Mutations in an antibody Fv designed against a phage integrase SAM-like domain

Target, from a Limosilactobacillus reuteri phage integrase SAM-like domain-containing protein: MVQVGKKRAIKFWKYYKEWYETYKYGDVRDVTYQRYILTGKQIKKLAPDLMLDKITRADIQKLINAYGQTHEKVTVRNFYRLLEAPIRDAVYEGWISRDPCYKIRITSQVRRKRNLRNG

Starting Fv: VH: QVQLQESGAEVMKPGASVKISCKATGYILKMFDTEWMKQRPGGGLEYIGEIENNDGETYYNEKFKGKATFTADTSSNTAYMQLSSLTSEDSAVYYCARSGVGLAYWGQGTTLTVSS VL: DIELTQSPATLSVTPGDSVSLSCRASQSVDDNVHWYQQKSHEPPRLLIKYDSIPLSGIPSRFSGSGSGTDFTLSINSVETEDFGMYFCGQDDDYSHTFGGGTKLEIK

Computed backbone of the complex, before any changes:
């Protein structure tokens, strides 16, 4: 049965926390669950006022860019991967009308130091 | 099943301190936050604040800063609230709750009576 | 801080009546209003979260509605077990507040 979507006017970080407490608690190892906790805290820190029902591609890109100010590209990519499932679940439920994760670019202002001397 | 068991009722004198415990069963305390509420006679509910059980970070309603102190012991799966410098204004029922969107899981309440 | 004003303070009804309980926020709280029932000597029981989403096991006679600042809990055909206190609560942002409550009592 297709659920008639009612957009949910809640903060994105609140939705994210409810989502992992609902779907990941009890089903993943503690260390993986801690990654969800930390990711939720970063969403709250970087996008405290972002609303689930009004979330756009630009909002996701801004969040990724903000996280990339202080994290290397691989870390930013891993952060982004932890956003995808809850957003797709919200789209499936009709709480977001369009998938905001279209063509998101992984960006970072932090470069990984290369070990140029193996002596 | 999720349950929060608070410590028993307390009768205290003005100026004392009391520590209320909130033992979680049916879930791992450090995977959620604990929120604390006060309910005075006459029914009004006030939010005291919360503790993030995973790392011990706390948030206090301005009205309760210096009055309430939260801690959590993840090894015993128990959260605590200490109330200091008690006065008759502190006489109330105190609840802990597991955080969430809307508070679905509450302790049974701890009645505190402060009288001389 | 965001104040929640509930009205009426007391609502006296006969079982079978339908009632509406009001909760008004001093500023917009989006959909972040929750409704609780509390009986004597018990903790609050969450009935409705996010304005209109009932928790599992809540009788269908309970429903929530509202927008922005004005929220309503409706009880269709009140039953004897429904008498008690009803609170709204909001947790939009870090300003967590509760309304003063509405007592639903038998006429």

The site spans a helical face of the target, from W13 to K44, and nearby loop residues including K6, R8 to K11, Y25 and M51. It is rich in lysine, with acidic and nonpolar side chains interspersed. Antibody residues are labelled heavy or light and numbered sequentially along each chain. All structures and effects come from comparing computed models, and none has been measured. Each step is made on the current lead, the best design so far, and judged against it.

Step 1 combines light N32L, D51A, D92F and D93T, and is expected to hurt badly. The variant has no reliable placement on the target, so its contacts cannot be read. In the starting design, light D92 forms a salt bridge with target K11, while the other mutated residues only graze the target around K6, I10, K11 and K14. The set strips considerable negative charge from beside a basic surface, which may explain the result, but no single mutation can be blamed.

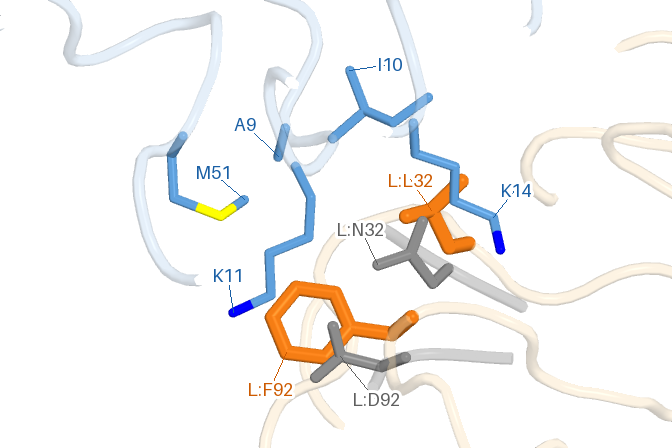
Light D92F and N32L are shown near target A9, I10, K11, K14 and M51, with old side chains gray, new ones orange and target residues blue. Dashes in these pictures mark polar contacts in a single prediction; the text counts only contacts that most of the models share.

Step 2 pairs heavy D33L with heavy G100F. A large loss of binding is predicted, and again the model finds no dependable binding mode. Heavy D33 forms a salt bridge with target K17 that leucine cannot make. Heavy G100 lies at the margin of target E21, where there may be no room for a ring. Either change could be responsible, and the starting design is kept.

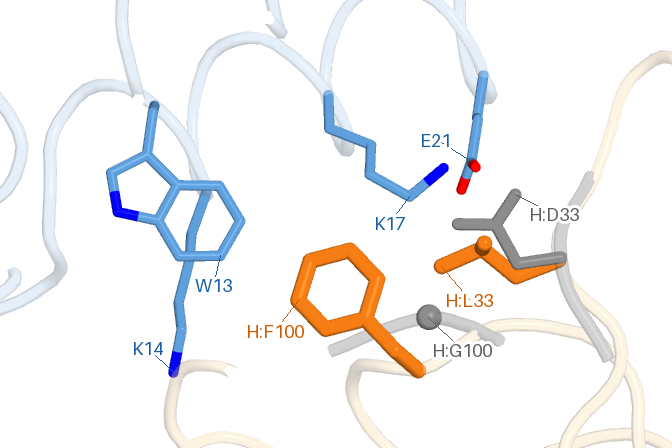
Heavy G100F and D33L are shown with target W13, K14, K17 and E21.

In step 3, heavy D33I and light D91E together are expected to hurt severely. The position of the Fv is once more uncertain. Isoleucine gives up the salt bridge to target K17. Light D91 holds target K14 through a salt bridge and a backbone hydrogen bond, and glutamate keeps the charge but carries it farther out. Loss of heavy D33 is common to this step and the last, suggesting that K17 needs an acidic partner, although neither step isolates it.

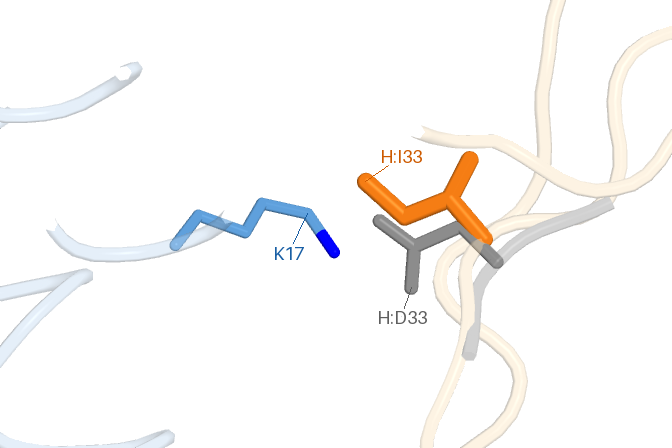
Heavy D33I is shown beside target K17, with the variant superposed on the earlier design's pose.

Step 4 introduces heavy I28M and light N32W, which are expected to hurt. Methionine keeps the backbone hydrogen bond to target Y25 but loses the packing that isoleucine provides. Tryptophan reaches target K6, whereas asparagine only brushes I10 and K14. Meanwhile light D31 loses its packing and backbone-to-backbone hydrogen bond with target A9. New salt bridges, from light D31 to target K14 and from heavy K30 to target D30, apparently do not compensate, and the lead is unchanged.

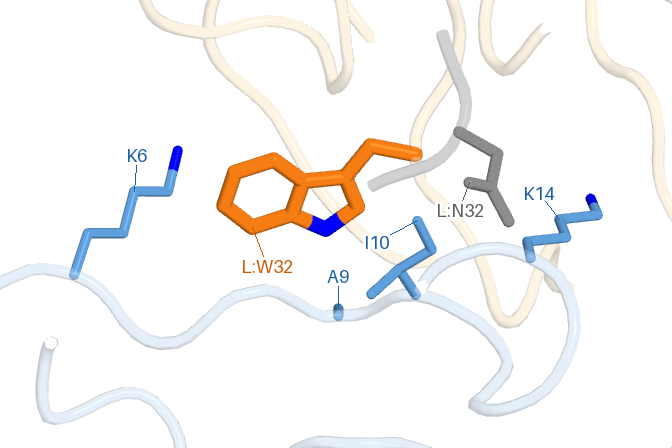
Light N32W is shown among target K6, A9, I10 and K14.

Step 5 is the single mutation heavy F32V, and it is expected to hurt greatly. Phenylalanine lies against target E21 and Y25, and with valine the complex can no longer be modelled with confidence. Because nothing else is mutated, the effect belongs to this position. A short, branched side chain probably cannot cover the surface that the ring spans.

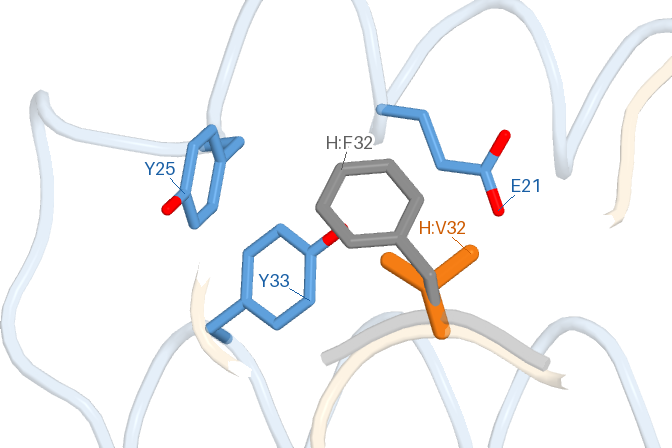
Heavy F32V, overlaid on the earlier design's pose, is shown with target E21, Y25 and Y33.

Step 6 makes heavy I28H together with light D31R, N32F and Y50I. The set is expected to hurt heavily, and it yields no trustworthy arrangement of the partners. In the current lead, heavy I28 contacts target Y25, light D31 hydrogen bonds to the backbone of target A9, and light Y50 rests on target R8 and I10. Arginine would bring positive charge to an already basic loop, and phenylalanine adds bulk at the lightly engaged light 32. These possible causes cannot be separated.

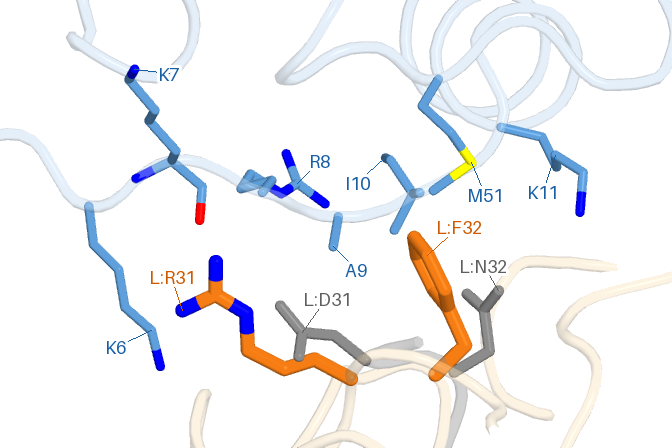
Light D31R and N32F, placed on the earlier design's pose, are shown with target K6 to K11 and M51.

Step 7 combines heavy F32Y, E52Y and N54L with light D30I, and on balance is expected to hurt. Tyrosine at heavy 32 preserves the contacts with target E21 and Y25. At heavy 52, packing replaces a salt bridge to target K41. Heavy L54 gives up a hydrogen bond to the same lysine but extends its contact from target I37 to Q34 and L38. Light I30 keeps target M51 and exchanges A9 for D49. Light D31 gains a salt bridge to target K14, while heavy I28, heavy M31 and light D31 lose some earlier contacts. Reduced polar pairing with K41 is one plausible cost, and the set is not retained.

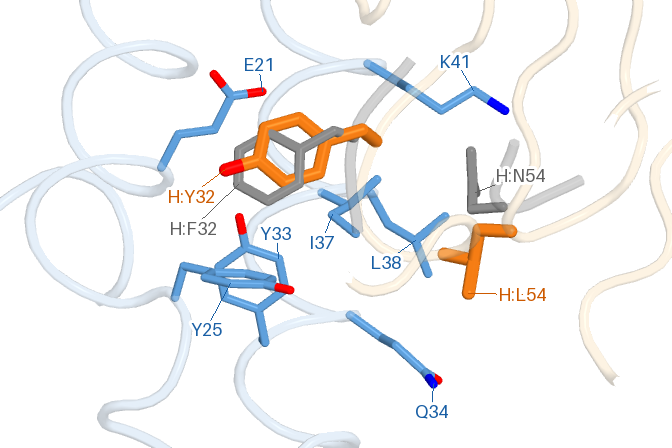
Heavy N54L and F32Y are shown with target E21, Y25, Y33, Q34, I37, L38 and K41.

Step 8, heavy N54F alone, is expected to help. Asparagine touches target I37 and hydrogen bonds to K41, whereas phenylalanine lies across Q34, I37 and L38. Covering this largely nonpolar helical patch seems to be worth more than the hydrogen bond. Leucine reaches the same residues in step 7, where the other mutations may mask a benefit. Farther away, heavy V101 gains contact with target I10 and light Y50 hydrogen bonds to target R8, while light D31 loses its backbone-to-backbone bond with target A9. This variant becomes the current lead.

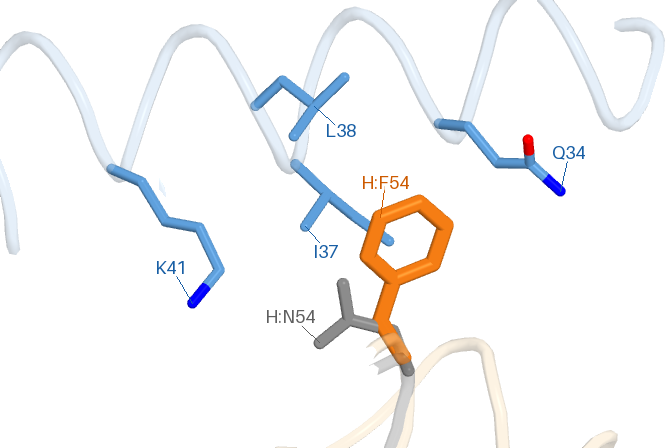
Heavy N54F is shown with target Q34, I37, L38 and K41.

Step 9 makes heavy Y27G, I28V and F32I along with light Y50W. These are expected to hurt substantially, and no credible complex emerges. The heavy-chain mutations all shrink side chains that sit against target Y25, and F32I resembles the valine substitution of step 5. Tryptophan at light 50 also removes the hydroxyl of a tyrosine that hydrogen bonds to target R8 and contacts I10. Erosion of the cluster around Y25 is a likely contributor, and the lead stands.

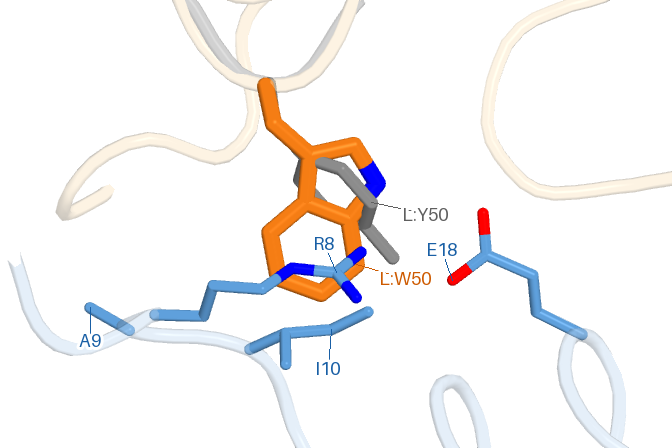
Light Y50W is shown on the earlier design's pose with target R8, A9, I10 and E18.

In step 10, light D31T and D93S are expected to help. Aspartate at light 31 now only packs against target A9, while threonine hydrogen bonds to its backbone. Light D93 skims target K11, W13, K14 and K44, and serine makes no persistent contact. Light I53 also picks up target Q3. Neither aspartate forms a salt bridge in the preceding lead, which may be why small neutral residues can replace them. Their individual contributions are unknown, and both are carried forward.

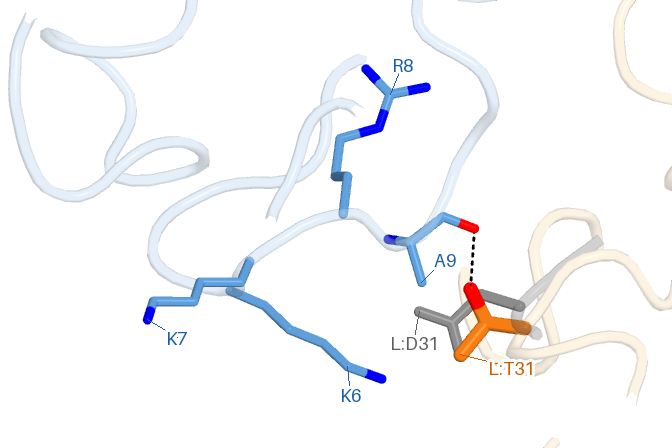
Light D31T is shown beside target K6, K7, R8 and A9.

Step 11 pairs heavy F54Y with heavy D55I, a combination expected to hurt considerably. Tyrosine keeps target Q34 and I37 but loses L38, and isoleucine merely rests against target K41 where aspartate forms a salt bridge. Packing is also lost between heavy Y27 and target Y25, light Y50 and target R8, and light I53 and target Q3. Both the hydroxyl near a nonpolar patch and the missing charge could contribute. Neither mutation is kept.

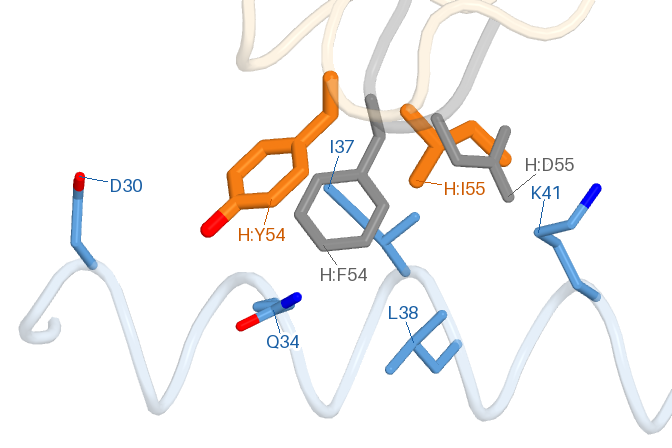
Heavy F54Y and D55I are shown with target D30, Q34, I37, L38 and K41.

Step 12 makes heavy S99K and light Y94F, which are also expected to hurt. Heavy S99 lies at the edge of target K17 and E21, and lysine remains only loosely near E21 without forming a salt bridge. Its charge may be unwelcome so close to K17. Light F94 loses the contact that tyrosine makes with target K44. Light D92 gains a backbone hydrogen bond to target K14, and light I53 leaves target Q3. The lead from step 10 remains.

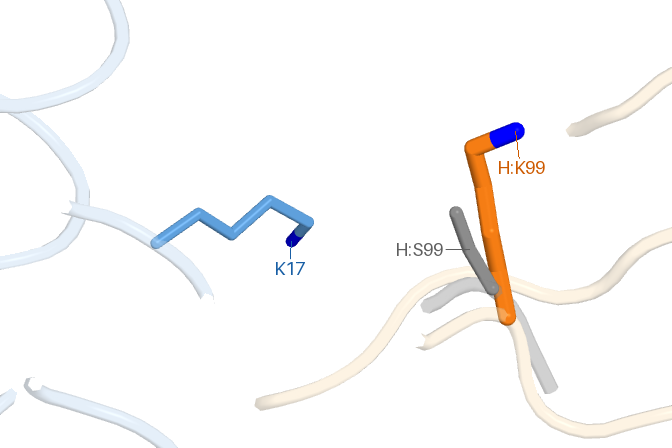
Heavy S99K is shown near target K17.

Step 13 combines heavy M31F with light D30F, N32S and D92F, and the model expects it to help. Heavy F31 keeps methionine's packing with target Y25, D30 and Y33 and adds Q34 and I37, at the price of a backbone hydrogen bond to Y33. Light F30 contacts target A9 and M51, as aspartate did. Light F92 trades a salt bridge and backbone hydrogen bond with target K11 for packing against K11 and M51. Light S32 gives up a hydrogen bond to the backbone of target A9. Light Y94 gains target W13, and light I53 loses target Q3.

Broader nonpolar coverage plausibly outweighs the lost polar bonds, though the credit belongs to the set. Light D92F also appears in step 1, so its effect there depends on context or arises from the accompanying mutations. This variant is now the current lead.

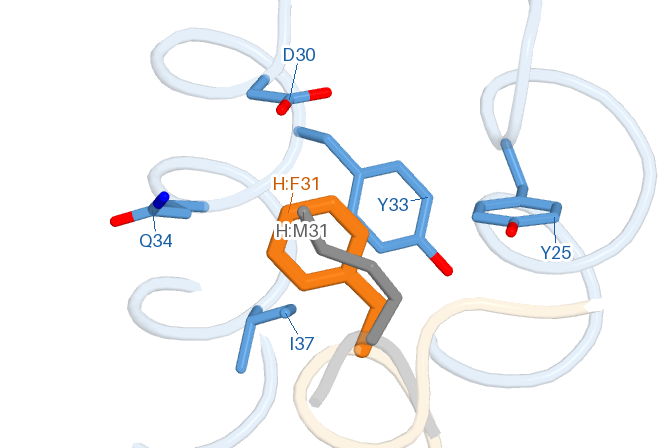
Heavy M31F is shown with target Y25, D30, Y33, Q34 and I37.

Step 14, light Y94V, is expected to make little difference. Tyrosine contacts target W13 and K44, and valine has no lasting contact with either. That packing therefore appears dispensable in this design, which hints that heavy S99K carries the cost in step 12, although the backgrounds differ. With no gain, tyrosine stays.

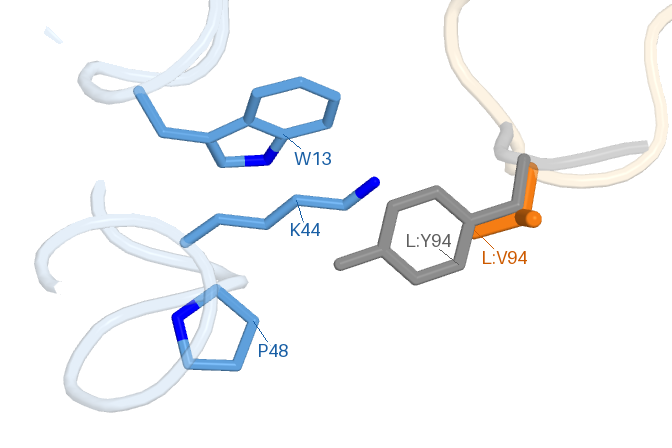
Light Y94V is shown with target W13, K44 and P48.

Step 15 makes heavy F31L, F32L and D55L with light T31S, and is expected to hurt sharply. Heavy L31 retains target Y25 and Y33 but no longer reaches D30, Q34 or I37. Heavy L32 still touches target E21 and Y25, though without a flat ring. Heavy L55 replaces the salt bridge to target K41 with packing, as isoleucine does in step 11. Light 31 only grazes target A9 in this lead, whether as threonine or serine. The heavy-chain changes are the likelier causes, and the set is discarded.

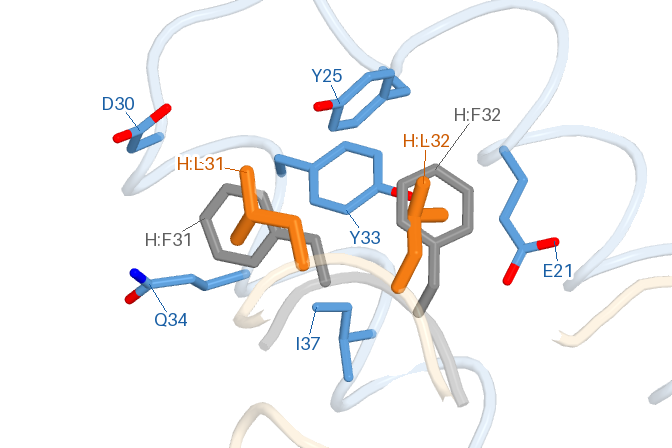
Heavy F31L and F32L are shown with target E21, Y25, D30, Y33, Q34 and I37.

The best design overall is that of step 13, which carries heavy M31F and N54F and light D30F, D31T, N32S, D92F and D93S. Its interface is modelled with confidence, and it is predicted to bind far better than the starting Fv.

Final Fv: VH: QVQLQESGAEVMKPGASVKISCKATGYILKFFDTEWMKQRPGGGLEYIGEIENFDGETYYNEKFKGKATFTADTSSNTAYMQLSSLTSEDSAVYYCARSGVGLAYWGQGTTLTVSS VL: DIELTQSPATLSVTPGDSVSLSCRASQSVFTSVHWYQQKSHEPPRLLIKYDSIPLSGIPSRFSGSGSGTDFTLSINSVETEDFGMYFCGQDFSYSHTFGGGTKLEIK

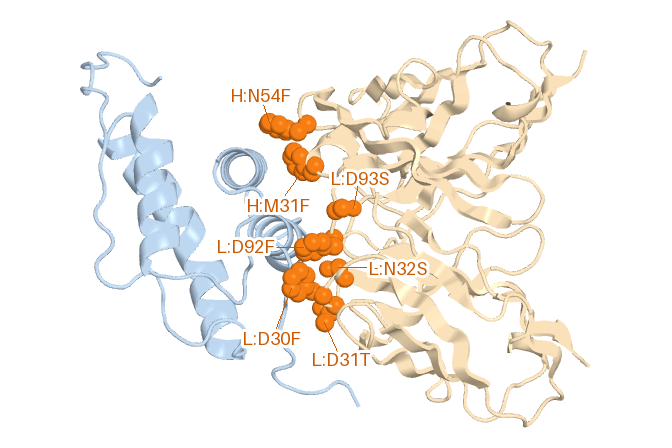
The final complex is shown with the target pale blue, the Fv pale orange and side chains that differ from the start as orange spheres.

The predictions favor aromatic side chains over the target's nonpolar patches, combined with acids at selected lysines. The clearest evidence is for phenylalanine at heavy 32, against target E21 and Y25, and at heavy 54, across target Q34, I37 and L38. Heavy Y27, I28 and F31 complete the cover around target Y25 and Y33, while light F30 and F92 meet target M51 and light Y50 lies on target R8 and I10.

The favored charge pairs place heavy D33 at target K17, heavy E52, D55 and E57 at target K41, light D91 at target K14 and light K49 at target E18. Support for these comes only from grouped mutations or the modelled contacts. Small polar residues suit light 31, 32 and 93, and light 94 tolerates a smaller side chain. The predictions argue against aliphatic replacements for the rings at heavy 31 and 32 and, more tentatively, against nonpolar residues at heavy 33 and 55, bulk at light 32, and added positive charge beside the target's basic residues.